Side-chain substitutions in a nanobody against a head-tail adaptor protein

The target is a head-tail adaptor protein from Actinomycetes, or possibly one domain of it. The site lies across several of its strands and the neighboring loops.

Target sequence: MSSADTIGLWHGIQRNTENASFAVNDIYRESDASVRVLLRVAAPEVQHHTLRIGETFPVRDETWKLAELTGWPSEDDWTVVLRRVTAASA

The binder is a nanobody (VHH) of 121 residues, starting from this sequence: QVQLVETGGGLVQPGGSLRLSCTASGFPLDFYGMNWVRQAPGKGLEWLSSIRPRTGTTTYADSVKGRFTISRDNAKNTLYLQMNSLQPDDTAVYFCAREASVGSGSLFAYWGQGTQVTVSS

Predicted structure:
Amino acid sequence: MSSADTIGLWHGIQRNTENASFAVNDIYRESDASVRVLLRVAAPEVQHHTLRIGETFPVRDETWKLAELTGWPSEDDWTVVLRRVTAASA
Amino acid sequence: QVQLVETGGGLVQPGGSLRLSCTASGFPLDFYGMNWVRQAPGKGLEWLSSIRPRTGTTTYADSVKGRFTISRDNAKNTLYLQMNSLQPDDTAVYFCAREASVGSGSLFAYWGQGTQVTVSS
Repeated sequence: MSSADTIGLWHGIQRNTENASFAVNDIYRESDASVRVLLRVAAPEVQHHTLRIGETFPVRDETWKLAELTGWPSEDDWTVVLRRVTAASA
Repeated sequence: QVQLVETGGGLVQPGGSLRLSCTASGFPLDFYGMNWVRQAPGKGLEWLSSIRPRTGTTTYADSVKGRFTISRDNAKNTLYLQMNSLQPDDTAVYFCAREASVGSGSLFAYWGQGTQVTVSS
């Protein structure tokens, strides 16, 4: 479904790669009007990340980024896009 | 790396038809809301149509409903606008645009260079 580098998530779905599974648990606006995405990642243990758009998070030895959020706050029409960034190696 | 390229504009007589294409690179077209927007000479931007990412649900401005049809071909990563029954006031530069992320301050994050459509007898 998704490429190895890019994952789309929307309401009510989980995406699986070879190494992990991803889902959005919540999207909300804090009191400072900034938007946060609560991301559930299992690889294989579950970790939760609270992310702003543009922030990165680890998945095993990979680094992933919360690249875009569109359509929110429409419950049925938002899309979160995650993108794997090049792994850090010297 | 993100790029949008419009083609298919030209000169057409009133009542005529054109099909515009927008080829996207650097992202999967069906992950984002895609839009057609036009700018007539000396006027502001006018939104025309949208297609939603995964569902493909389409919406249209009243000024073009029934005459224009947005569609996409995900295998070619290409967005289309079929324009029928063109009138002189449809003369404009036509842009495809990708929906911006929430909180960016803009409705659209990426734009093509545009393609000119001229409707004149």

All structures and binding outcomes here are computed predictions, and none has been measured. Residues are numbered sequentially along each chain, not by an antibody scheme.

At the start, the binder's CDR1 rests Phe31 on target Thr6, Ile7, Gly8 and Val81, while its Tyr32 hydrogen-bonds to target Glu68. In CDR2, Arg52 forms a salt bridge with target Asp77, and Arg54 lies against target Trp10. In CDR3, Arg98 pairs with target Glu68, while Ser101 and Val102 hydrogen-bond to the backbone of target Leu69. Each variant is made from the best design so far and compared with it, and only substitutions that improve on it are carried forward.

1. Is the F31Y/V102W variant predicted to bind the target more strongly? No, it appears comparable. Binder Tyr31 gives up target Val81 but reaches Trp10 and hydrogen-bonds to the Gly8 backbone. Binder Trp102 keeps the backbone bond to target Leu69, leaves Thr70 and spreads onto Ala33, Ser34, Val35 and Ile53. The broader coverage brings no net benefit, so the starting design stays.

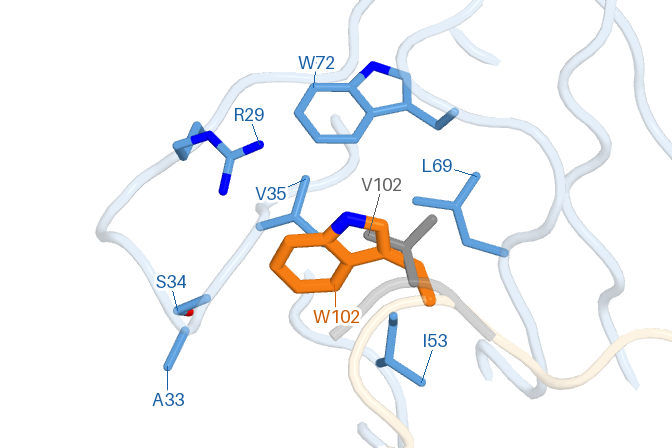
V102W is shown with the old side chain gray, the new one orange, and target residues including Val35, Ile53 and Trp72 blue. Dashes in these pictures mark polar contacts in a single prediction; the text goes by what most predictions agree on, which may be fewer bonds.

2. Can you say whether S101K raises predicted binding? It doesn't; it lowers it sharply. Binder Ser101 hydrogen-bonds to the backbone of target Leu69, whereas with lysine the nanobody cannot be placed reliably. A long, charged side chain probably fits poorly where the two backbones run close together.

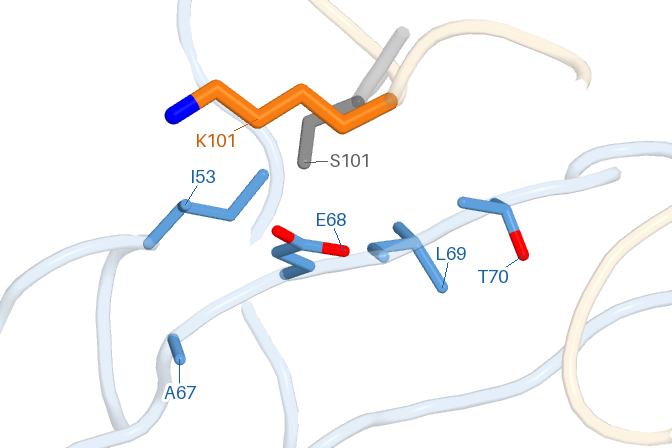
S101K is shown with target Ile53, Glu68 and Leu69.

3. Would you expect P53A/E99S to loosen this binder's hold on the target? Yes, the predicted hold loosens greatly. Binder Pro53 only grazes target Thr79, and binder Glu99 leans on target Thr70, yet replacing both leaves the docking uncertain. Lost loop rigidity or lost packing could be responsible, and this variant cannot separate them.

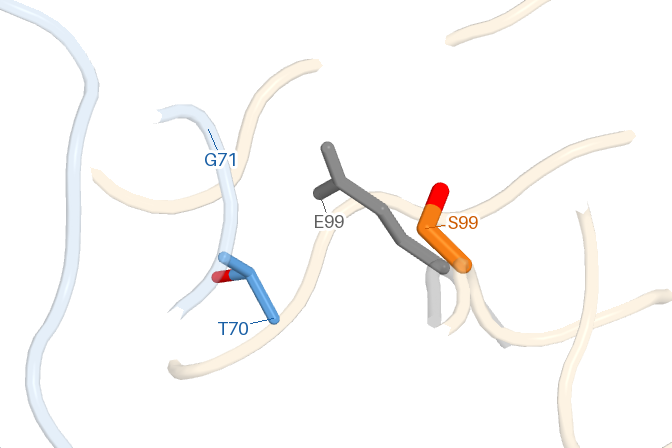
E99S appears beside target Thr70 and Gly71.

4. Does Y32F/R98K make this binder stickier to the target? Yes, it is predicted to be stickier. Lacking the hydroxyl, binder Phe32 leaves target Glu68 and sits against Thr70 and Val81, whose methyl groups suit a nonpolar ring. Binder Lys98 preserves the salt bridge to target Glu68. Nearby, binder Phe31 gains a backbone hydrogen bond to target Thr79 but leaves Thr6, Ile7 and Val81. The gain belongs to the pair, and both substitutions are carried forward.

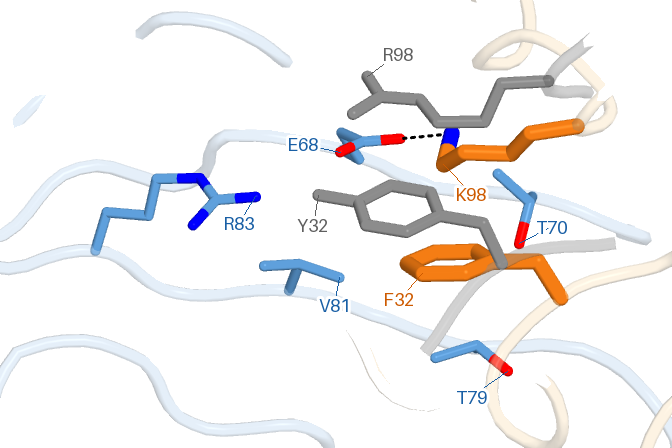
Y32F/R98K is shown with target Glu68, Thr70 and Val81.

5. If the S101P variant were made, would it lose grip on the target? Yes, its grip is expected to loosen a great deal. Binder Ser101 contacts target Glu68 and bonds to the Leu69 backbone, but proline only brushes this strand. Proline has no backbone NH and restricts the chain's shape, which may keep CDR3 from lying comfortably alongside.

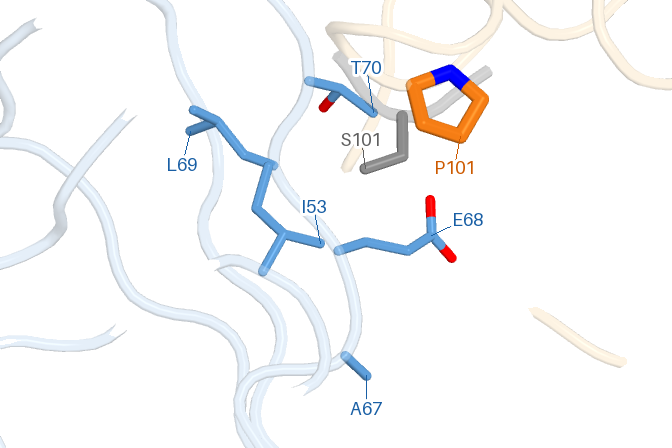
S101P appears with target Glu68, Leu69 and Thr70.

6. How would you evaluate the effect of F31I/R52D on affinity for the target? Predicted affinity decreases steeply. Beforehand, binder Phe31 touches target Met1, Gly8, Trp10 and Thr79, and binder Arg52 bonds to the backbone of target Asp77. The variant has no dependable bound arrangement. Removing the ring and putting a negative charge near target Asp77 are both plausible causes.

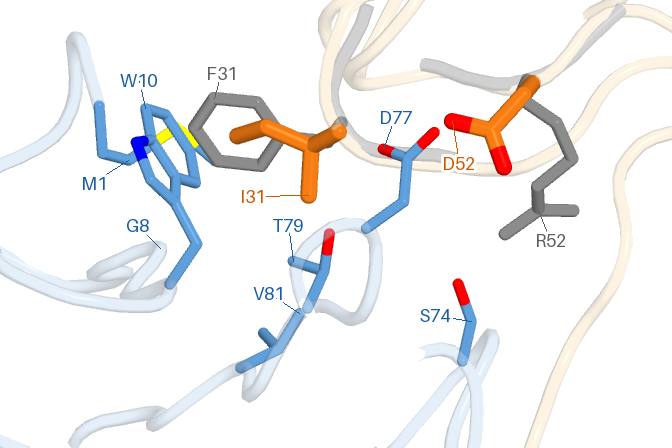
F31I/R52D is laid onto the earlier design's pose, with target Gly8, Trp10, Asp77 and Thr79.

7. Is the K98I variant predicted to bind the target more strongly? No, it appears to bind far more weakly. Binder Lys98 forms a salt bridge with target Glu68, while isoleucine makes no lasting contact. Gains elsewhere, including a salt bridge from binder Arg52 to target Asp77, do not compensate. This suggests that position 98 needs a positive charge with enough reach.

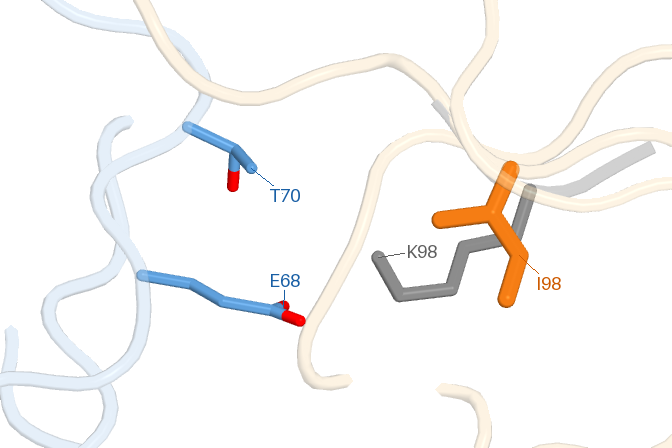
K98I is shown near target Glu68 and Thr70.

8. Can you say whether F31L raises predicted binding? It doesn't; it lowers it. Binder Leu31 touches only target Gly8 and Val81, giving up phenylalanine's contacts with Met1, Trp10 and Thr79, including the backbone hydrogen bond. Glycine leaves the target's strand exposed here, and a flat ring probably covers it better than a branched side chain.

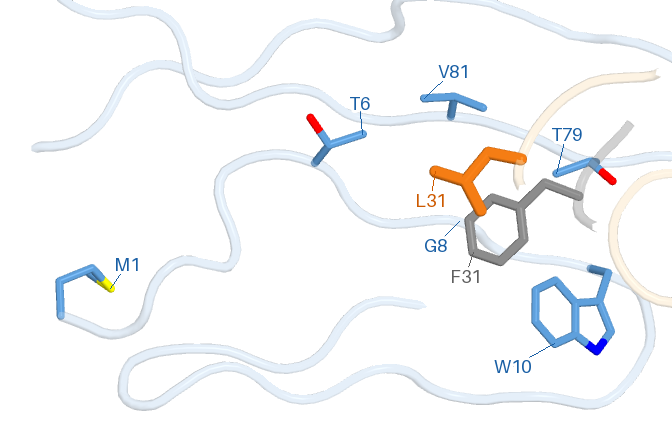
F31L appears with target Gly8, Trp10, Thr79 and Val81.

9. Would you expect F31W to loosen this binder's hold on the target? No, it tightens the predicted hold greatly. Binder Trp31 retains target Gly8, Trp10 and the backbone bond to Thr79, and trades packing against Met1 and Thr79 for Thr6, Ile7 and Val81. Binder Arg52 also gains a salt bridge with target Asp77. The larger indole seems to span a patch that phenylalanine covers only in part. F31W joins Y32F/R98K in the best design so far.

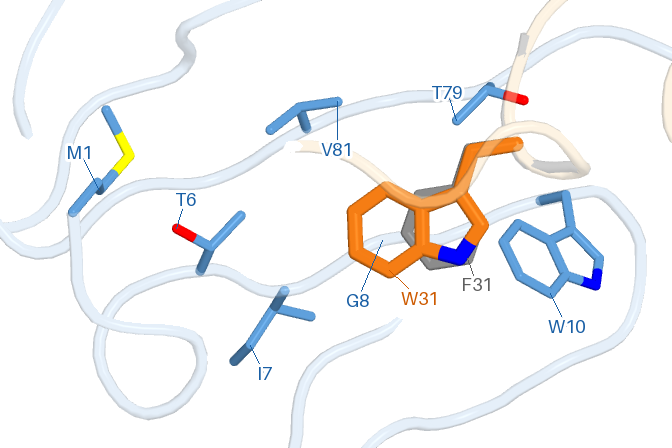
F31W is shown among target Thr6, Ile7, Gly8, Trp10 and Val81.

10. Does F32K/A100D make this binder stickier to the target? No, it is predicted to be much less sticky. Binder Lys32 gains a salt bridge with target Glu68, but loses Val81 and sits near the like charge of target Arg83. Binder Asp100, like the alanine, only skims target Leu69 and Thr70. Lost packing, repulsion and the cost of drawing charges out of water may all contribute.

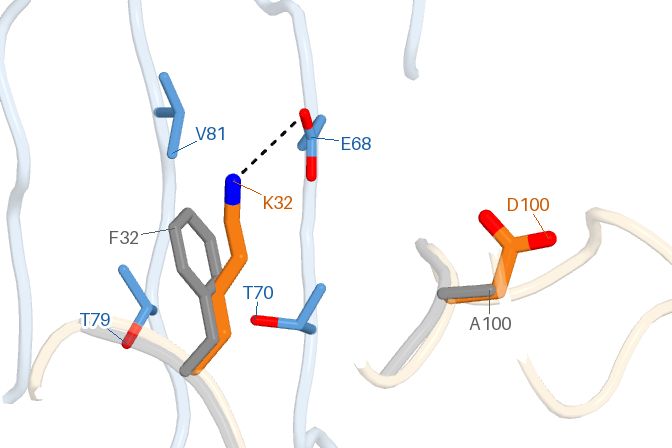
F32K/A100D appears with target Glu68, Thr70 and Val81.

11. If the R52N/R54L variant were made, would it lose grip on the target? Yes, its modelled grip loosens severely. Both binder arginines form salt bridges with target Asp77, and binder Arg54 also engages target Trp10, Trp78 and Thr79. Without them, no convincing complex emerges. Shorter, neutral side chains presumably cannot sustain this network around an acidic loop.

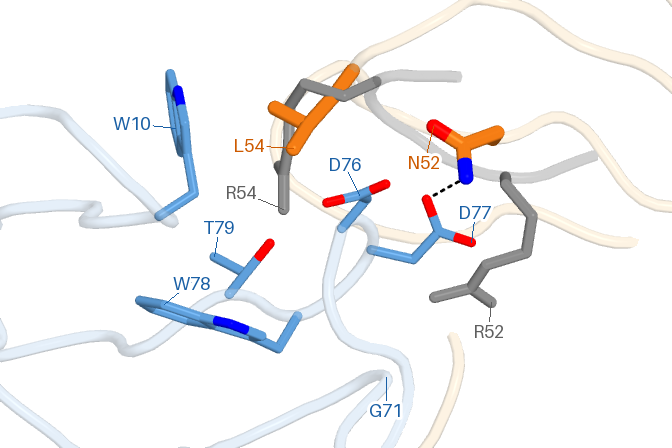
R52N/R54L is shown with target Trp10, Asp77, Trp78 and Thr79.

12. What is the effect of W31F/F32Y on affinity for the target? Computed affinity decreases sharply. The binder gives up Trp31, which covers the patch around target Gly8, and adds a hydroxyl to the ring lying on target Thr70 and Val81. Its placement becomes uncertain. Both new residues occur in the starting design, but alongside Arg98, so their fit may depend on their neighbors.

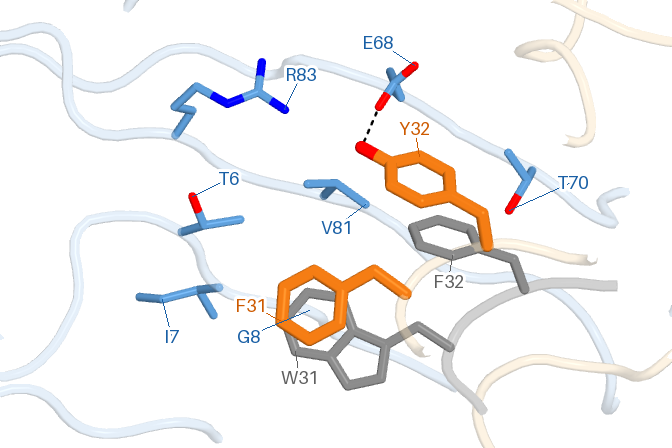
W31F/F32Y appears with target Gly8, Glu68, Thr70 and Val81.

13. Is the R52H/T55A variant predicted to bind the target more strongly? No, it appears comparable. Binder His52 touches and hydrogen-bonds to target Asp77 without arginine's salt bridge, while binder Ala55 loses threonine's bonds to the same residue. Binder Arg54 also loses its salt bridge there and bonds to the backbone of target Asp76. This loop seems to accept more than one polar arrangement, though neither substitution is kept.

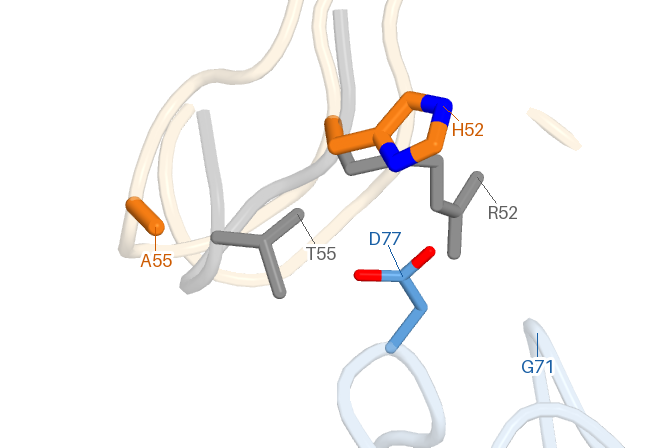
R52H/T55A is shown beside target Gly71 and Asp77.

14. Can you say whether E99Y/A100G raises predicted binding? It doesn't; it lowers it. Binder Tyr99 hardly reaches target Thr70, on which the glutamate rests, and binder Gly100 remains as peripheral as alanine. Both CDR2 arginines also lose bonds to target Asp77. Poorer packing or a more flexible CDR3 could explain the decline.

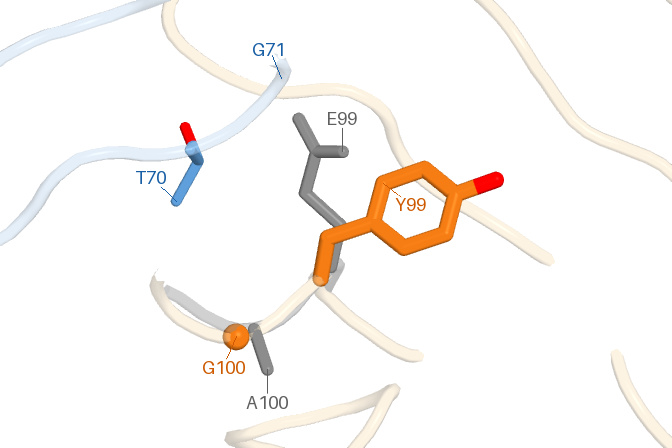
E99Y/A100G appears near target Thr70 and Gly71.

15. Would you expect E99Q to loosen this binder's hold on the target? Yes, the predicted hold loosens. Binder Gln99 makes only glancing contact with target Thr70 and Gly71, and the CDR2 arginines again lose bonds to target Asp77. Glutamine is about the size of glutamate, so the charge may help organize the binder's loops, although the contacts do not show how.

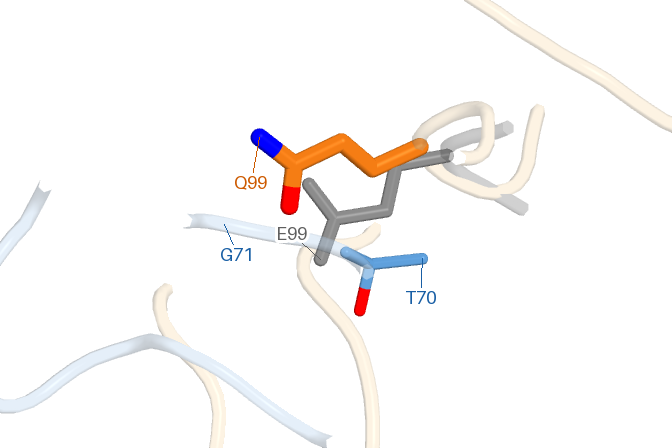
E99Q is shown with target Thr70 and Gly71.

16. Does S101T make this binder stickier to the target? No, it is predicted to be about equally sticky, and serine stays. Binder Thr101 exchanges serine's contact with target Glu68 and bond to Leu69 for packing against Ile53. That hydrogen bond therefore seems replaceable, and the trouble with lysine and proline more likely concerns size, charge or backbone shape.

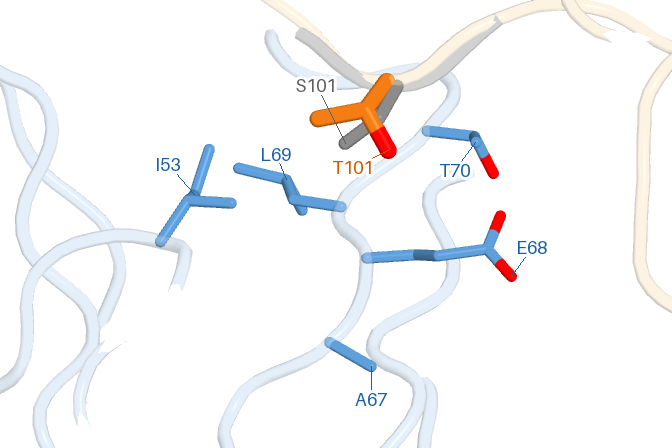
S101T appears with target Ile53, Glu68 and Leu69.

17. If the R54I variant were made, would it lose grip on the target? Yes, its grip is expected to loosen greatly. Binder Ile54 still touches target Trp10 and Asp77 and keeps its backbone bond, but loses the salt bridge and the hydrogen bonds to target Trp78 and Thr79. Binder Arg52 loses its salt bridge too. Nonpolar bulk apparently cannot replace the polar network of arginine's guanidinium group.

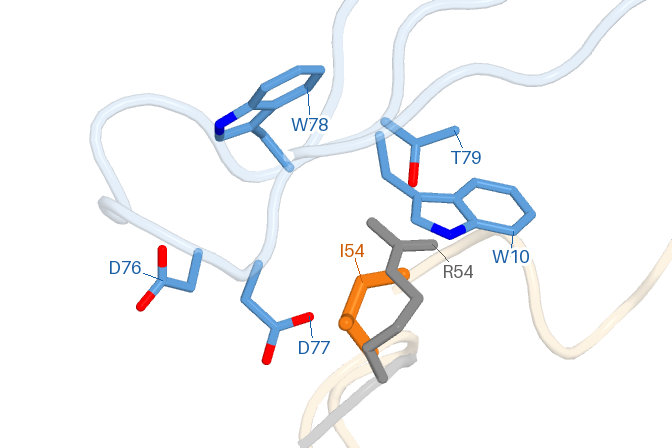
R54I is shown among target Trp10, Asp77, Trp78 and Thr79.

18. How does W31Q/K98Q affect affinity for the target? Predicted affinity decreases drastically, and the binder finds no well-defined position. The substitutions remove both the ring over target Gly8 and the charge paired with target Glu68. The result agrees with F31L and K98I, though each substitution's share is unknown.

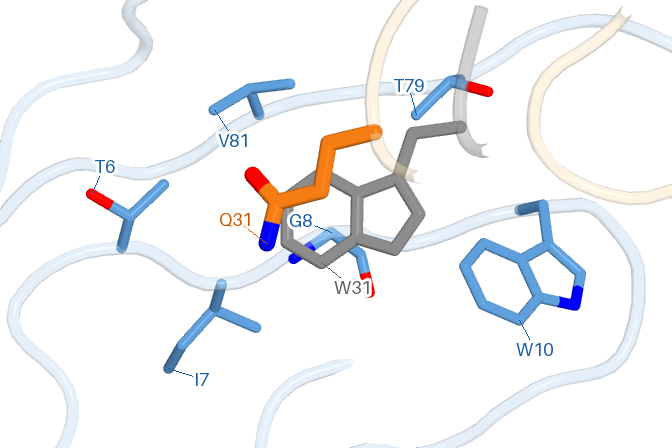
W31Q appears with target Thr6, Gly8, Trp10 and Val81.

The best design overall is variant 9, which carries F31W/Y32F/R98K. It is predicted to bind far better than the start, and its interface is modelled with confidence.

Final sequence: QVQLVETGGGLVQPGGSLRLSCTASGFPLDWFGMNWVRQAPGKGLEWLSSIRPRTGTTTYADSVKGRFTISRDNAKNTLYLQMNSLQPDDTAVYFCAKEASVGSGSLFAYWGQGTQVTVSS

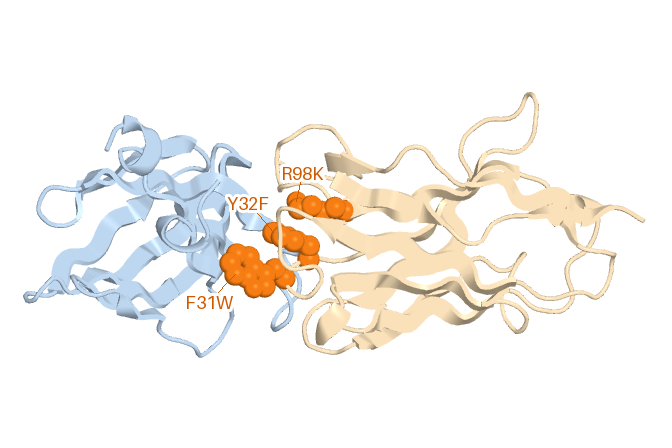
The whole final complex shows the target pale blue, the binder pale orange, and the side chains that differ from the start as orange spheres.

Against this target, the predictions favor aromatic side chains on the strands and positive charges facing the acidic residues. In CDR1, position 31 does best with tryptophan, spanning target Thr6, Ile7, Gly8, Trp10 and Val81, while phenylalanine does less well and leucine worse still. Beside it, binder Phe32 suits target Thr70 and Val81, at least when the binder also carries Lys98.

In CDR2, the predictions favor Arg54, which both lies against target Trp10 and bonds with Asp77, Trp78 and Thr79. Binder position 52 suits a hydrogen-bond donor for target Asp77: arginine serves, and histidine is tolerated together with T55A. In CDR3, they favor a positive charge at 98 for target Glu68, glutamate at 99 against target Thr70, and serine or threonine at 101. Binder position 102 bonds to target Leu69 through its backbone with either valine or tryptophan.

The predictions argue against nonpolar replacements for the binder's charges at 54 and 98, and against lysine or proline at 101. On the less direct evidence of paired substitutions, they also disfavor an acid facing target Asp77 and new charges at binder positions 32 and 100.